# Working through a minibinder interface on a phage tail protein

The target, a bacterial phage tail protein: MAITTPALGGTTLPQVYYRDSYLEFPGYRGADVEMASGALSTDLVSTSIKRRFELAWVAMTEAQVATILTAFATVRDGSASFTSPLGGSYTVTRDVAAMEVDLSWYRLGGVARADVRMRLREV

The starting binder, 92 residues long: DEEYLELFEFALKQFSKGTLEQLIKVLEEVLEKGITKEEFLDFIDKKPLDENTITFLANIHRMVVRDKGLDFKEMVEKVIEITKKALEEKNQ

This is the structural model for those sequences.
Amino acid sequence: MAITTPALGGTTLPQVYYRDSYLEFPGYRGADVEMASGALSTDLVSTSIKRRFELAWVAMTEAQVATILTAFATVRDGSASFTSPLGGSYTVTRDVAAMEVDLSWYRLGGVARADVRMRLREV
Amino acid sequence: DEEYLELFEFALKQFSKGTLEQLIKVLEEVLEKGITKEEFLDFIDKKPLDENTITFLANIHRMVVRDKGLDFKEMVEKVIEITKKALEEKNQ
């Protein structure tokens, strides 16, 4: 796979730069279910590898944040295509086990900027 | 260890010649004046830099802060090197 500009739902996302800014986790879909008896049961939904993704952006402008949030809206209640920064293509939705998008605002260079984190999972 | 620079190198290839020149000038000034890791964000905050330059420099700082094994001066020197390489490629 080759480094590329990421995209979600046809929207080009800002570039990610540093080493831990994009994480891709292999995994199987499953859930621990507490039964009426109080026992814990693990239910594997699928044996195929289904990935989870994390993207982190540093010092994004208000316009870049708006772009990220607009792209995320396409997966809030559905799924969309995702082009990873490493060149992979996936169908994804929001990762219900985590916060949808985290924002941290500050000023740099006279402009409001945010660090933004987004989590997705493969469907 | 240079695998983490691939994303920076990809971004540099997409920057304008003006942005690349601005990056080189700022980072060379950092070395000339002995600007420390702790002074870096305040230093760039006072400069009239374009948005791509500021974002790129903030990401360099974030990487060096998070990885205590990285030497700030050495990282700045390496980034100057790859930025000059990207600029030379635009001149071809």

The site combines the target's N-terminal loops (Ile3 to Thr5, Gln15 to Tyr18), neighbouring Arg19 and Asp20, and a largely strand surface carrying Val58, Ala59, Leu108, Arg113 and Asp115. Binder helices 1 and 4 supply most contacts, with help from helix 3.

All structures and binding effects here are computed predictions, not laboratory measurements. Each round alters the parent sequence, the best design up to that point. Substituted residues always belong to the binder, and the residues they touch to the target.

## Helix 4 and its neighbours

Round 1 puts serine in place of Asp45, valine in place of Ile54 and leucine in place of Ala58. Asp45 and Ile54 rest on target Leu108, also reaching the Gly109 backbone and Arg113 respectively, while Ala58 only grazes the surface. The variant comes out far behind in the prediction. Leu58 finds target Ala59, Tyr106, Leu108 and Arg113, but the shorter Ser45 and Val54 keep only Leu108, losses that may outweigh the gain.

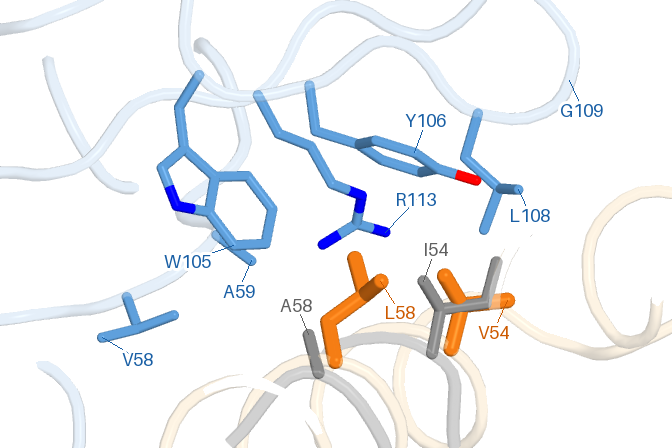
Leucine replacing Ala58 and valine replacing Ile54 near Leu108 and Arg113, with old side chains gray, new ones orange and target residues blue. Dashes in these pictures mark polar contacts in a single prediction; the discussion ignores those that don't recur across predictions.

Round 2 tries tyrosine in place of Phe8, tryptophan in place of Thr55 and methionine in place of Asn59. All three originals touch target Tyr17; Thr55 also hydrogen-bonds to Arg113, and Asn59 to the Val58 backbone. The set is predicted to be very harmful. No reliable binding arrangement emerges, perhaps because larger side chains crowd Tyr17.

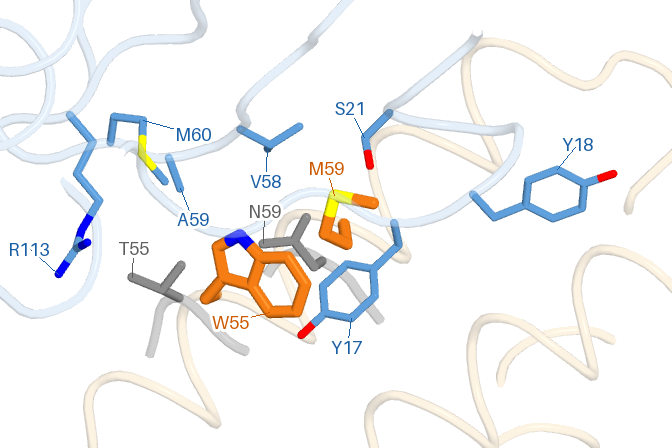
Positions 55 and 59 as tryptophan and methionine, beside target Tyr17, Val58 and Arg113.

In round 3, tryptophan goes in place of Tyr4, isoleucine in place of Phe10 and lysine in place of Asn59. Besides Asn59's bond, this involves Tyr4's contact with target Arg19 and Phe10's with Ile3, Thr4 and Gln15. The prediction puts it far behind. The binder shifts: Trp4 has no stable partner, Ile10 meets Arg19, and Lys59 pairs with Asp20. Binder Leu7 and Phe8 leave Tyr17, a likely cost.

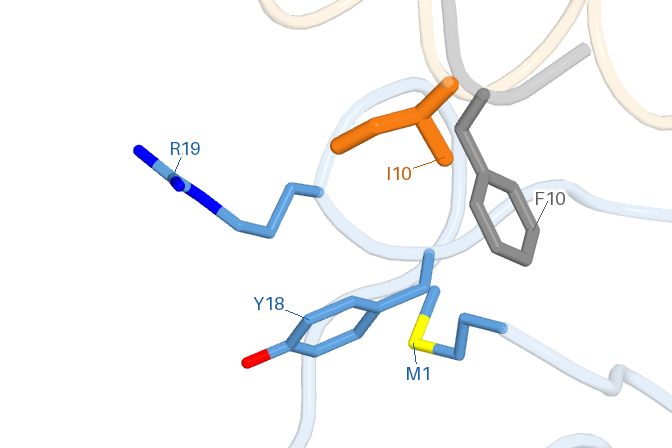
Isoleucine replacing Phe10 near target Tyr18 and Arg19, with the old binder overlaid on the new pose.

Round 4 has phenylalanine in place of Glu6 and arginine in place of both Glu51 and Ile54. Glu6 brushes target Ile3, Glu51 brushes Thr61 and Arg113, and Ile54 lies against Leu108 and Arg113. This is predicted to be severely harmful, leaving the binder's placement uncertain. Repulsion between the added arginines and target Arg113 is a plausible cause.

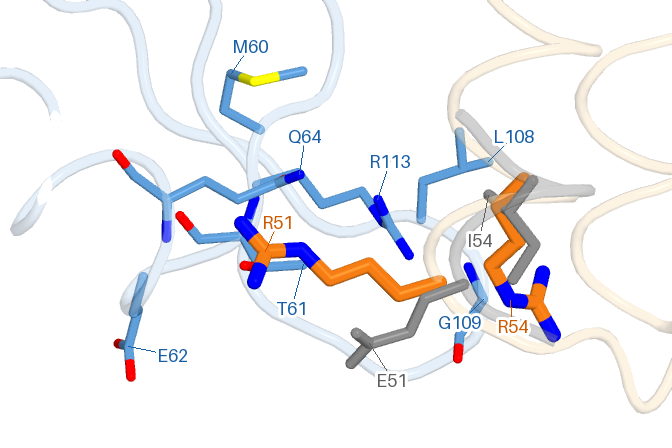
Arginines at 51 and 54, overlaid on the earlier pose near target Thr61, Leu108 and Arg113.

Round 5 uses tyrosine in place of Ile44, valine in place of Asn59 and asparagine in place of Arg66. Ile44 sits on target Leu108, Asn59 bonds to the Val58 backbone, and Arg66 skims Tyr18. It comes out behind in the prediction. Tyr44 hardly reaches Leu108, and Asn66 has no lasting contact. Val59 fits against Tyr17, Tyr18 and Val58, but its side chain cannot hydrogen-bond, which may matter.

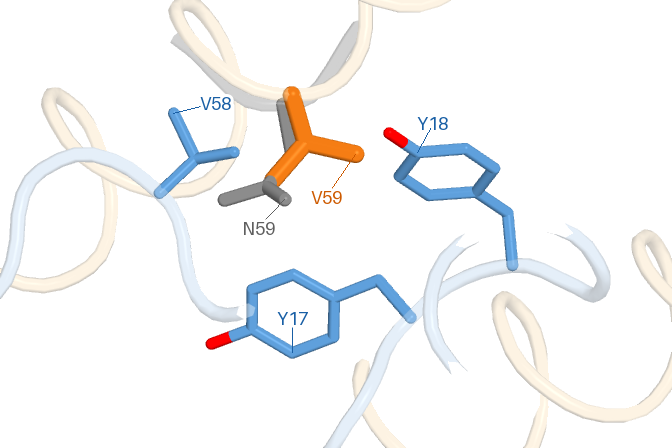
Valine replacing Asn59 among target Tyr17, Tyr18 and Val58.

Round 6 brings aspartate in place of Tyr4, tyrosine in place of Thr55 and phenylalanine in place of Arg66, whose partners are target Arg19, Tyr17 with Arg113, and (faintly) Tyr18. The predicted harm is large. Asp4 and Tyr55 bond to the Arg19 and Gln15 backbones respectively, while Phe66 finds no steady partner. Position 55 loses its Arg113 bond and binder Asn59 its packing on Val58, suggesting that the ring unsettles helix 4.

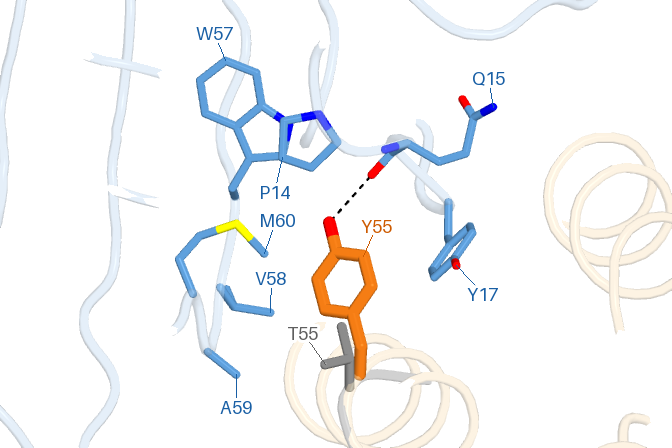
Tyrosine replacing Thr55 beside target Gln15, Tyr17, Val58 and Met60.

## The surfaces around Tyr17 and Arg113

Round 7 places isoleucine in place of Glu6, tyrosine in place of Leu7 and aspartate in place of Glu51. Leu7 contacts target Ile3, Val16 and Tyr17; the glutamates only skirt Ile3 and the Thr61/Arg113 pair. The variant comes out ahead in the prediction, and all three substitutions enter the parent sequence. Ile6 settles on Ile3, Tyr7 extends its coverage to Tyr18 and Arg19, and Asp51 meets Thr61 and forms a salt bridge with Arg113. Broader nonpolar contact and better charge pairing could both contribute.

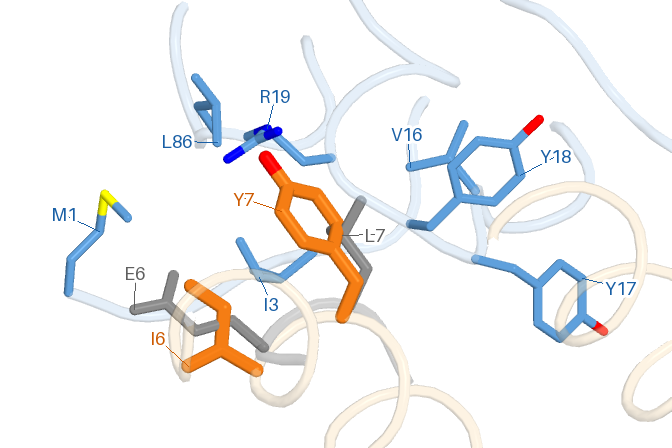
Tyrosine replacing Leu7 and isoleucine replacing Glu6, near target Ile3 and Val16 through Arg19.

Round 8 tests tyrosine in place of Phe56, aspartate in place of Asn59 and asparagine in place of Arg62. Phe56 leans on target Tyr17, Asn59 bonds to Val58, and Arg62 pairs with Asp115. In the prediction it falls far behind the new parent sequence. Tyr56 keeps Tyr17, but Asp59 loses the backbone bond and Asn62 the salt bridge. Aspartate lacks asparagine's hydrogen-bond donor, which may explain the first loss.

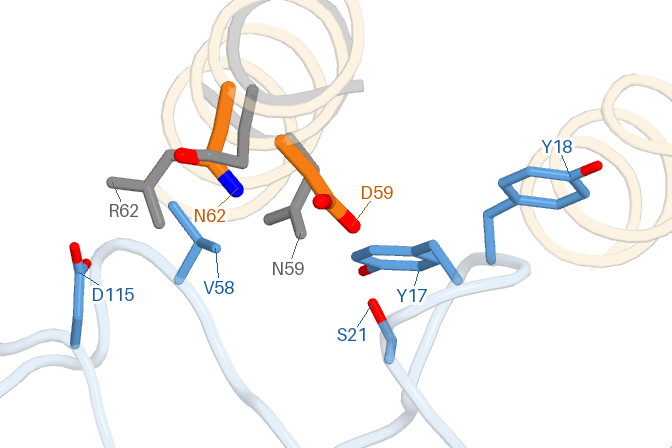
Aspartate at 59 and asparagine at 62, with target Tyr17, Val58 and Asp115.

For round 9, take glutamate in place of Gln14, asparagine in place of Thr55 and glutamine in place of Ala58. Gln14 and Ala58 are marginal contacts, whereas Thr55 touches target Tyr17 and bonds to Arg113 and the Ala59 backbone. The combination is predicted to be very harmful. With no dependable pose to inspect, disruption around position 55 is only a guess.

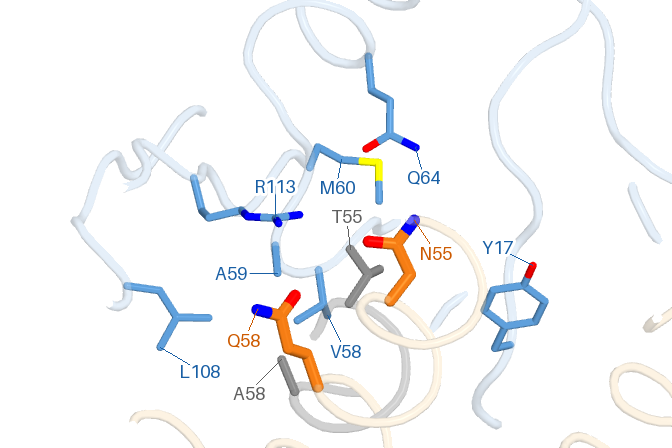
Asparagine at 55 and glutamine at 58, near target Tyr17, Ala59 and Arg113.

Round 10 sets arginine in place of Tyr7 and leucine in place of both Arg62 and Met63. These residues hold, respectively, the target patch from Ile3 to Arg19, the Asp115 salt bridge and Tyr18. The result is far behind in the prediction, with no convincing docked structure. Removing both a broad aromatic contact and a charge pair is probably too much.

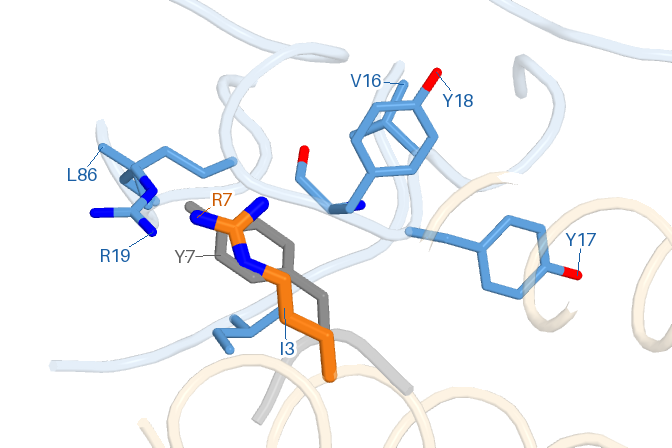
Arginine replacing Tyr7 near target Ile3, Tyr17 and Arg19.

Round 11 introduces valine in place of Tyr7, glutamine in place of Asp51 and arginine in place of Asn59, residues that engage the target's Tyr17 patch, Arg113 and Val58 backbone. Predicted binding suffers greatly. The binder repositions, with Val7 and Arg59 both meeting Asp20, while Gln51 keeps a hydrogen bond to Arg113 without the salt bridge. As in round 3, a positive residue at 59 accompanies a shift, hinting that Asp20 draws it away.

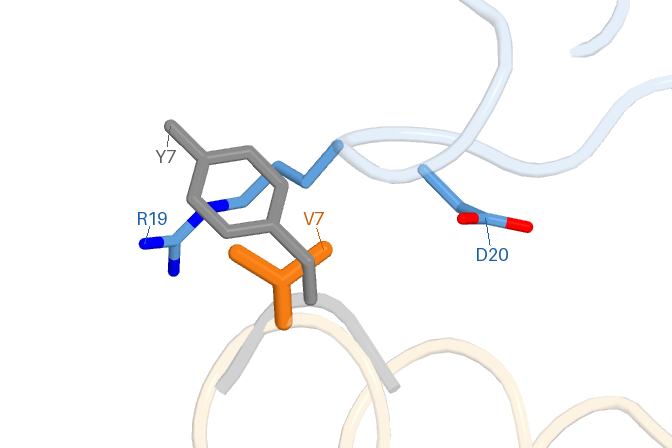
Valine replacing Tyr7 near target Arg19 and Asp20, with the old binder superposed on the new pose.

## Helix 1 and the adjoining contacts

Round 12 features tyrosine in place of Phe10, glutamate in place of Ala11 and lysine in place of Arg62. Phe10 covers target Ile3 to Thr5, Ala11 touches Tyr17, and Arg62 pairs with Asp115. The substitutions are predicted to be harmful. Tyr10 bonds to Thr5 and Glu11 reaches Gln15, but Lys62 makes no salt bridge. Positive charge alone may be insufficient without arginine's reach and shape.

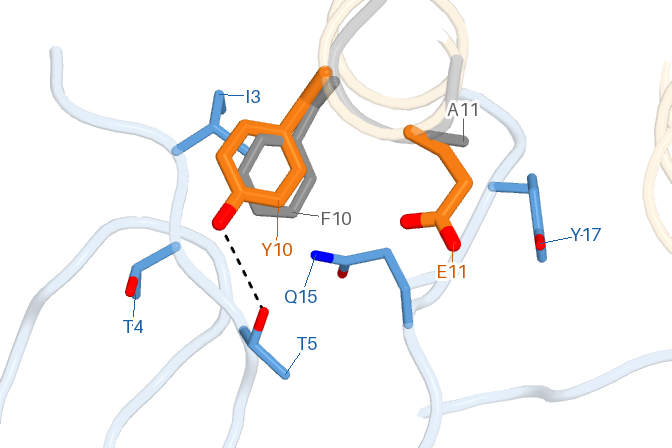
Tyrosine at 10 and glutamate at 11, beside target Ile3, Thr5, Gln15 and Tyr17.

In round 13 we have valine in place of Phe8 and histidine in place of both Ala11 and Thr55, all three contacting target Tyr17. It comes out a long way behind in the prediction. His11 bonds to the Val16 and Tyr17 backbone, and His55 keeps threonine's bonds while adding Gln64. However, Val8 disengages, and binder Ile6, Tyr7 and Phe10 each lose a contact, so added bulk may be displacing helix 1.

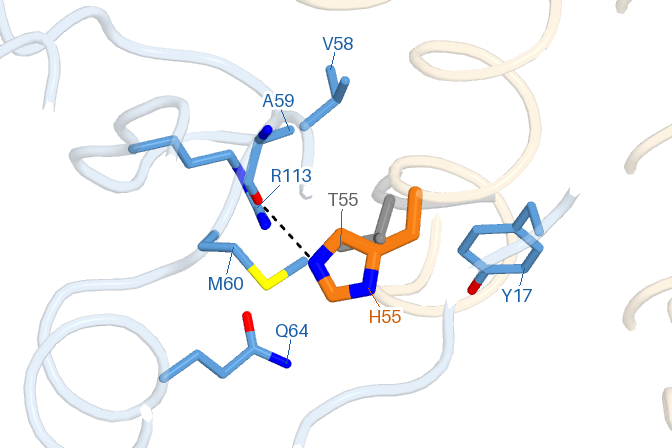
Histidine replacing Thr55 among target Tyr17, Ala59, Gln64 and Arg113.

Round 14 combines methionine in place of Phe8, asparagine in place of Ala58 and serine in place of Asn59. Phe8 and Asn59 touch both target Tyr17 and Tyr18, Asn59 also bonds to Val58, and Ala58 makes little contact. The prediction shows substantial harm. Asn58 meets Ala59, but Met8 scarcely reaches Tyr17 and Ser59 misses Val58, probably being too short. Binder Thr55 also loses Arg113.

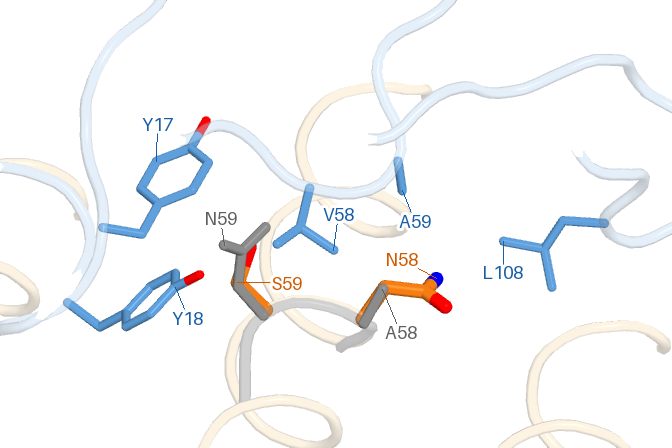
Serine at 59 and asparagine at 58, near target Tyr17, Val58 and Ala59.

Round 15 puts glycine in place of Ala11, asparagine in place of Phe15 and histidine in place of Arg66. Ala11 rests on target Tyr17, Phe15 grazes Gln15 and Tyr17, and Arg66 grazes Tyr18. The trio is predicted to be helpful and joins the parent sequence. Gly11 only brushes Gln15, and the other two have no steady partners. Elsewhere, binder Tyr7 reaches target Pro85 and Leu86, and Phe8 trades packing on Tyr17 for a backbone hydrogen bond with it. Less bulk may let helix 1 settle closer, though no single substitution can be credited.

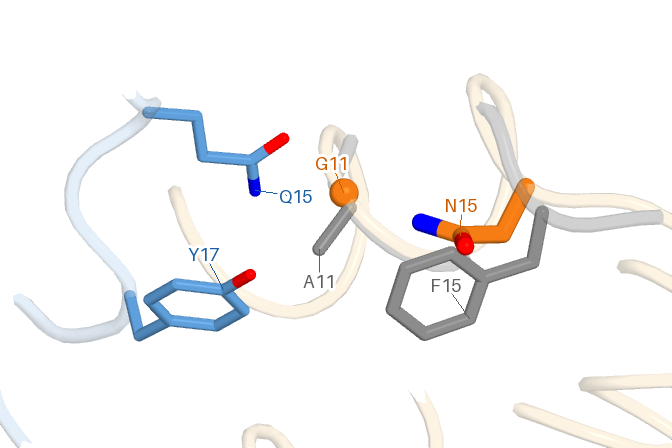
Glycine replacing Ala11 and asparagine replacing Phe15, beside target Gln15 and Tyr17.

Round 16 tries tryptophan in place of Phe10, asparagine in place of Asp45 and tyrosine in place of Met63. The originals touch target Ile3, Thr4 and Gln15; Leu108 and Gly109; and Tyr18, respectively. This variant lands far behind in the prediction. Those contacts all survive, and Trp10 adds a bond to the Ile3 backbone. Binder Arg62 loses Tyr18, but the contacts do not explain so large a drop.

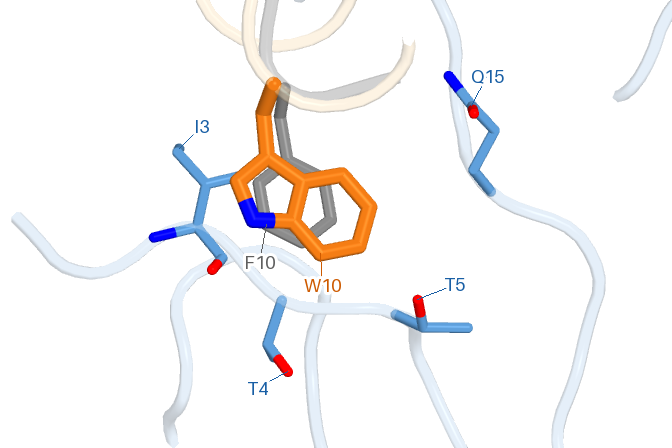
Tryptophan replacing Phe10 beside target Ile3, Thr4, Thr5 and Gln15.

## The whole interface

The best design comes from round 15. It carries Ile6, Tyr7, Gly11, Asn15, Asp51 and His66, has a confidently modelled interface, and comes out ahead of the start in the prediction.

Its sequence: DEEYLIYFEFGLKQNSKGTLEQLIKVLEEVLEKGITKEEFLDFIDKKPLDDNTITFLANIHRMVVHDKGLDFKEMVEKVIEITKKALEEKNQ

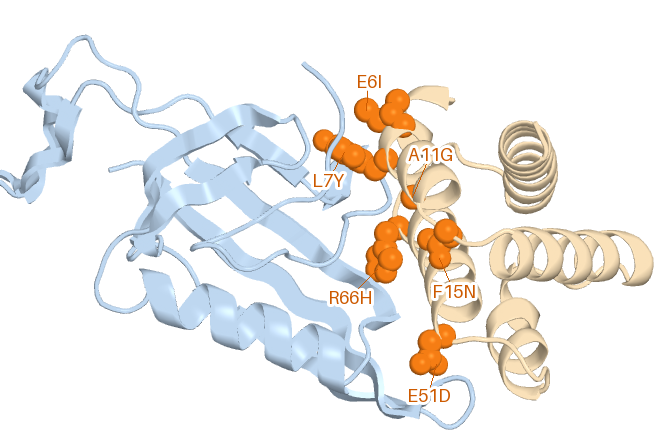
The final complex, with the target pale blue, the binder pale orange and side chains differing from the start as orange spheres.

Since substitutions always come in groups, preferences at individual positions are inferences. On helix 1, the predictions favor nonpolar Ile6 against target Ile3, aromatic Tyr7 spread across Val16 to Arg19 and onto Pro85 and Leu86, phenylalanines at 8 and 10, and very little bulk at 11.

On helix 4, they favor acidic Asp51 and compact, polar Thr55 facing target Arg113, a small residue at 58, Asn59 bonded to the Val58 backbone, Arg62 paired with Asp115, and Met63 on Tyr18. Binder Ile44, Asp45 and Ile54 cover target Leu108.

The predictions argue against added positive charge near target Arg113, rings at binder position 55, and replacing Asn59 or Arg62. Extra hydrogen bonds are not enough to rescue variants that give up established contacts.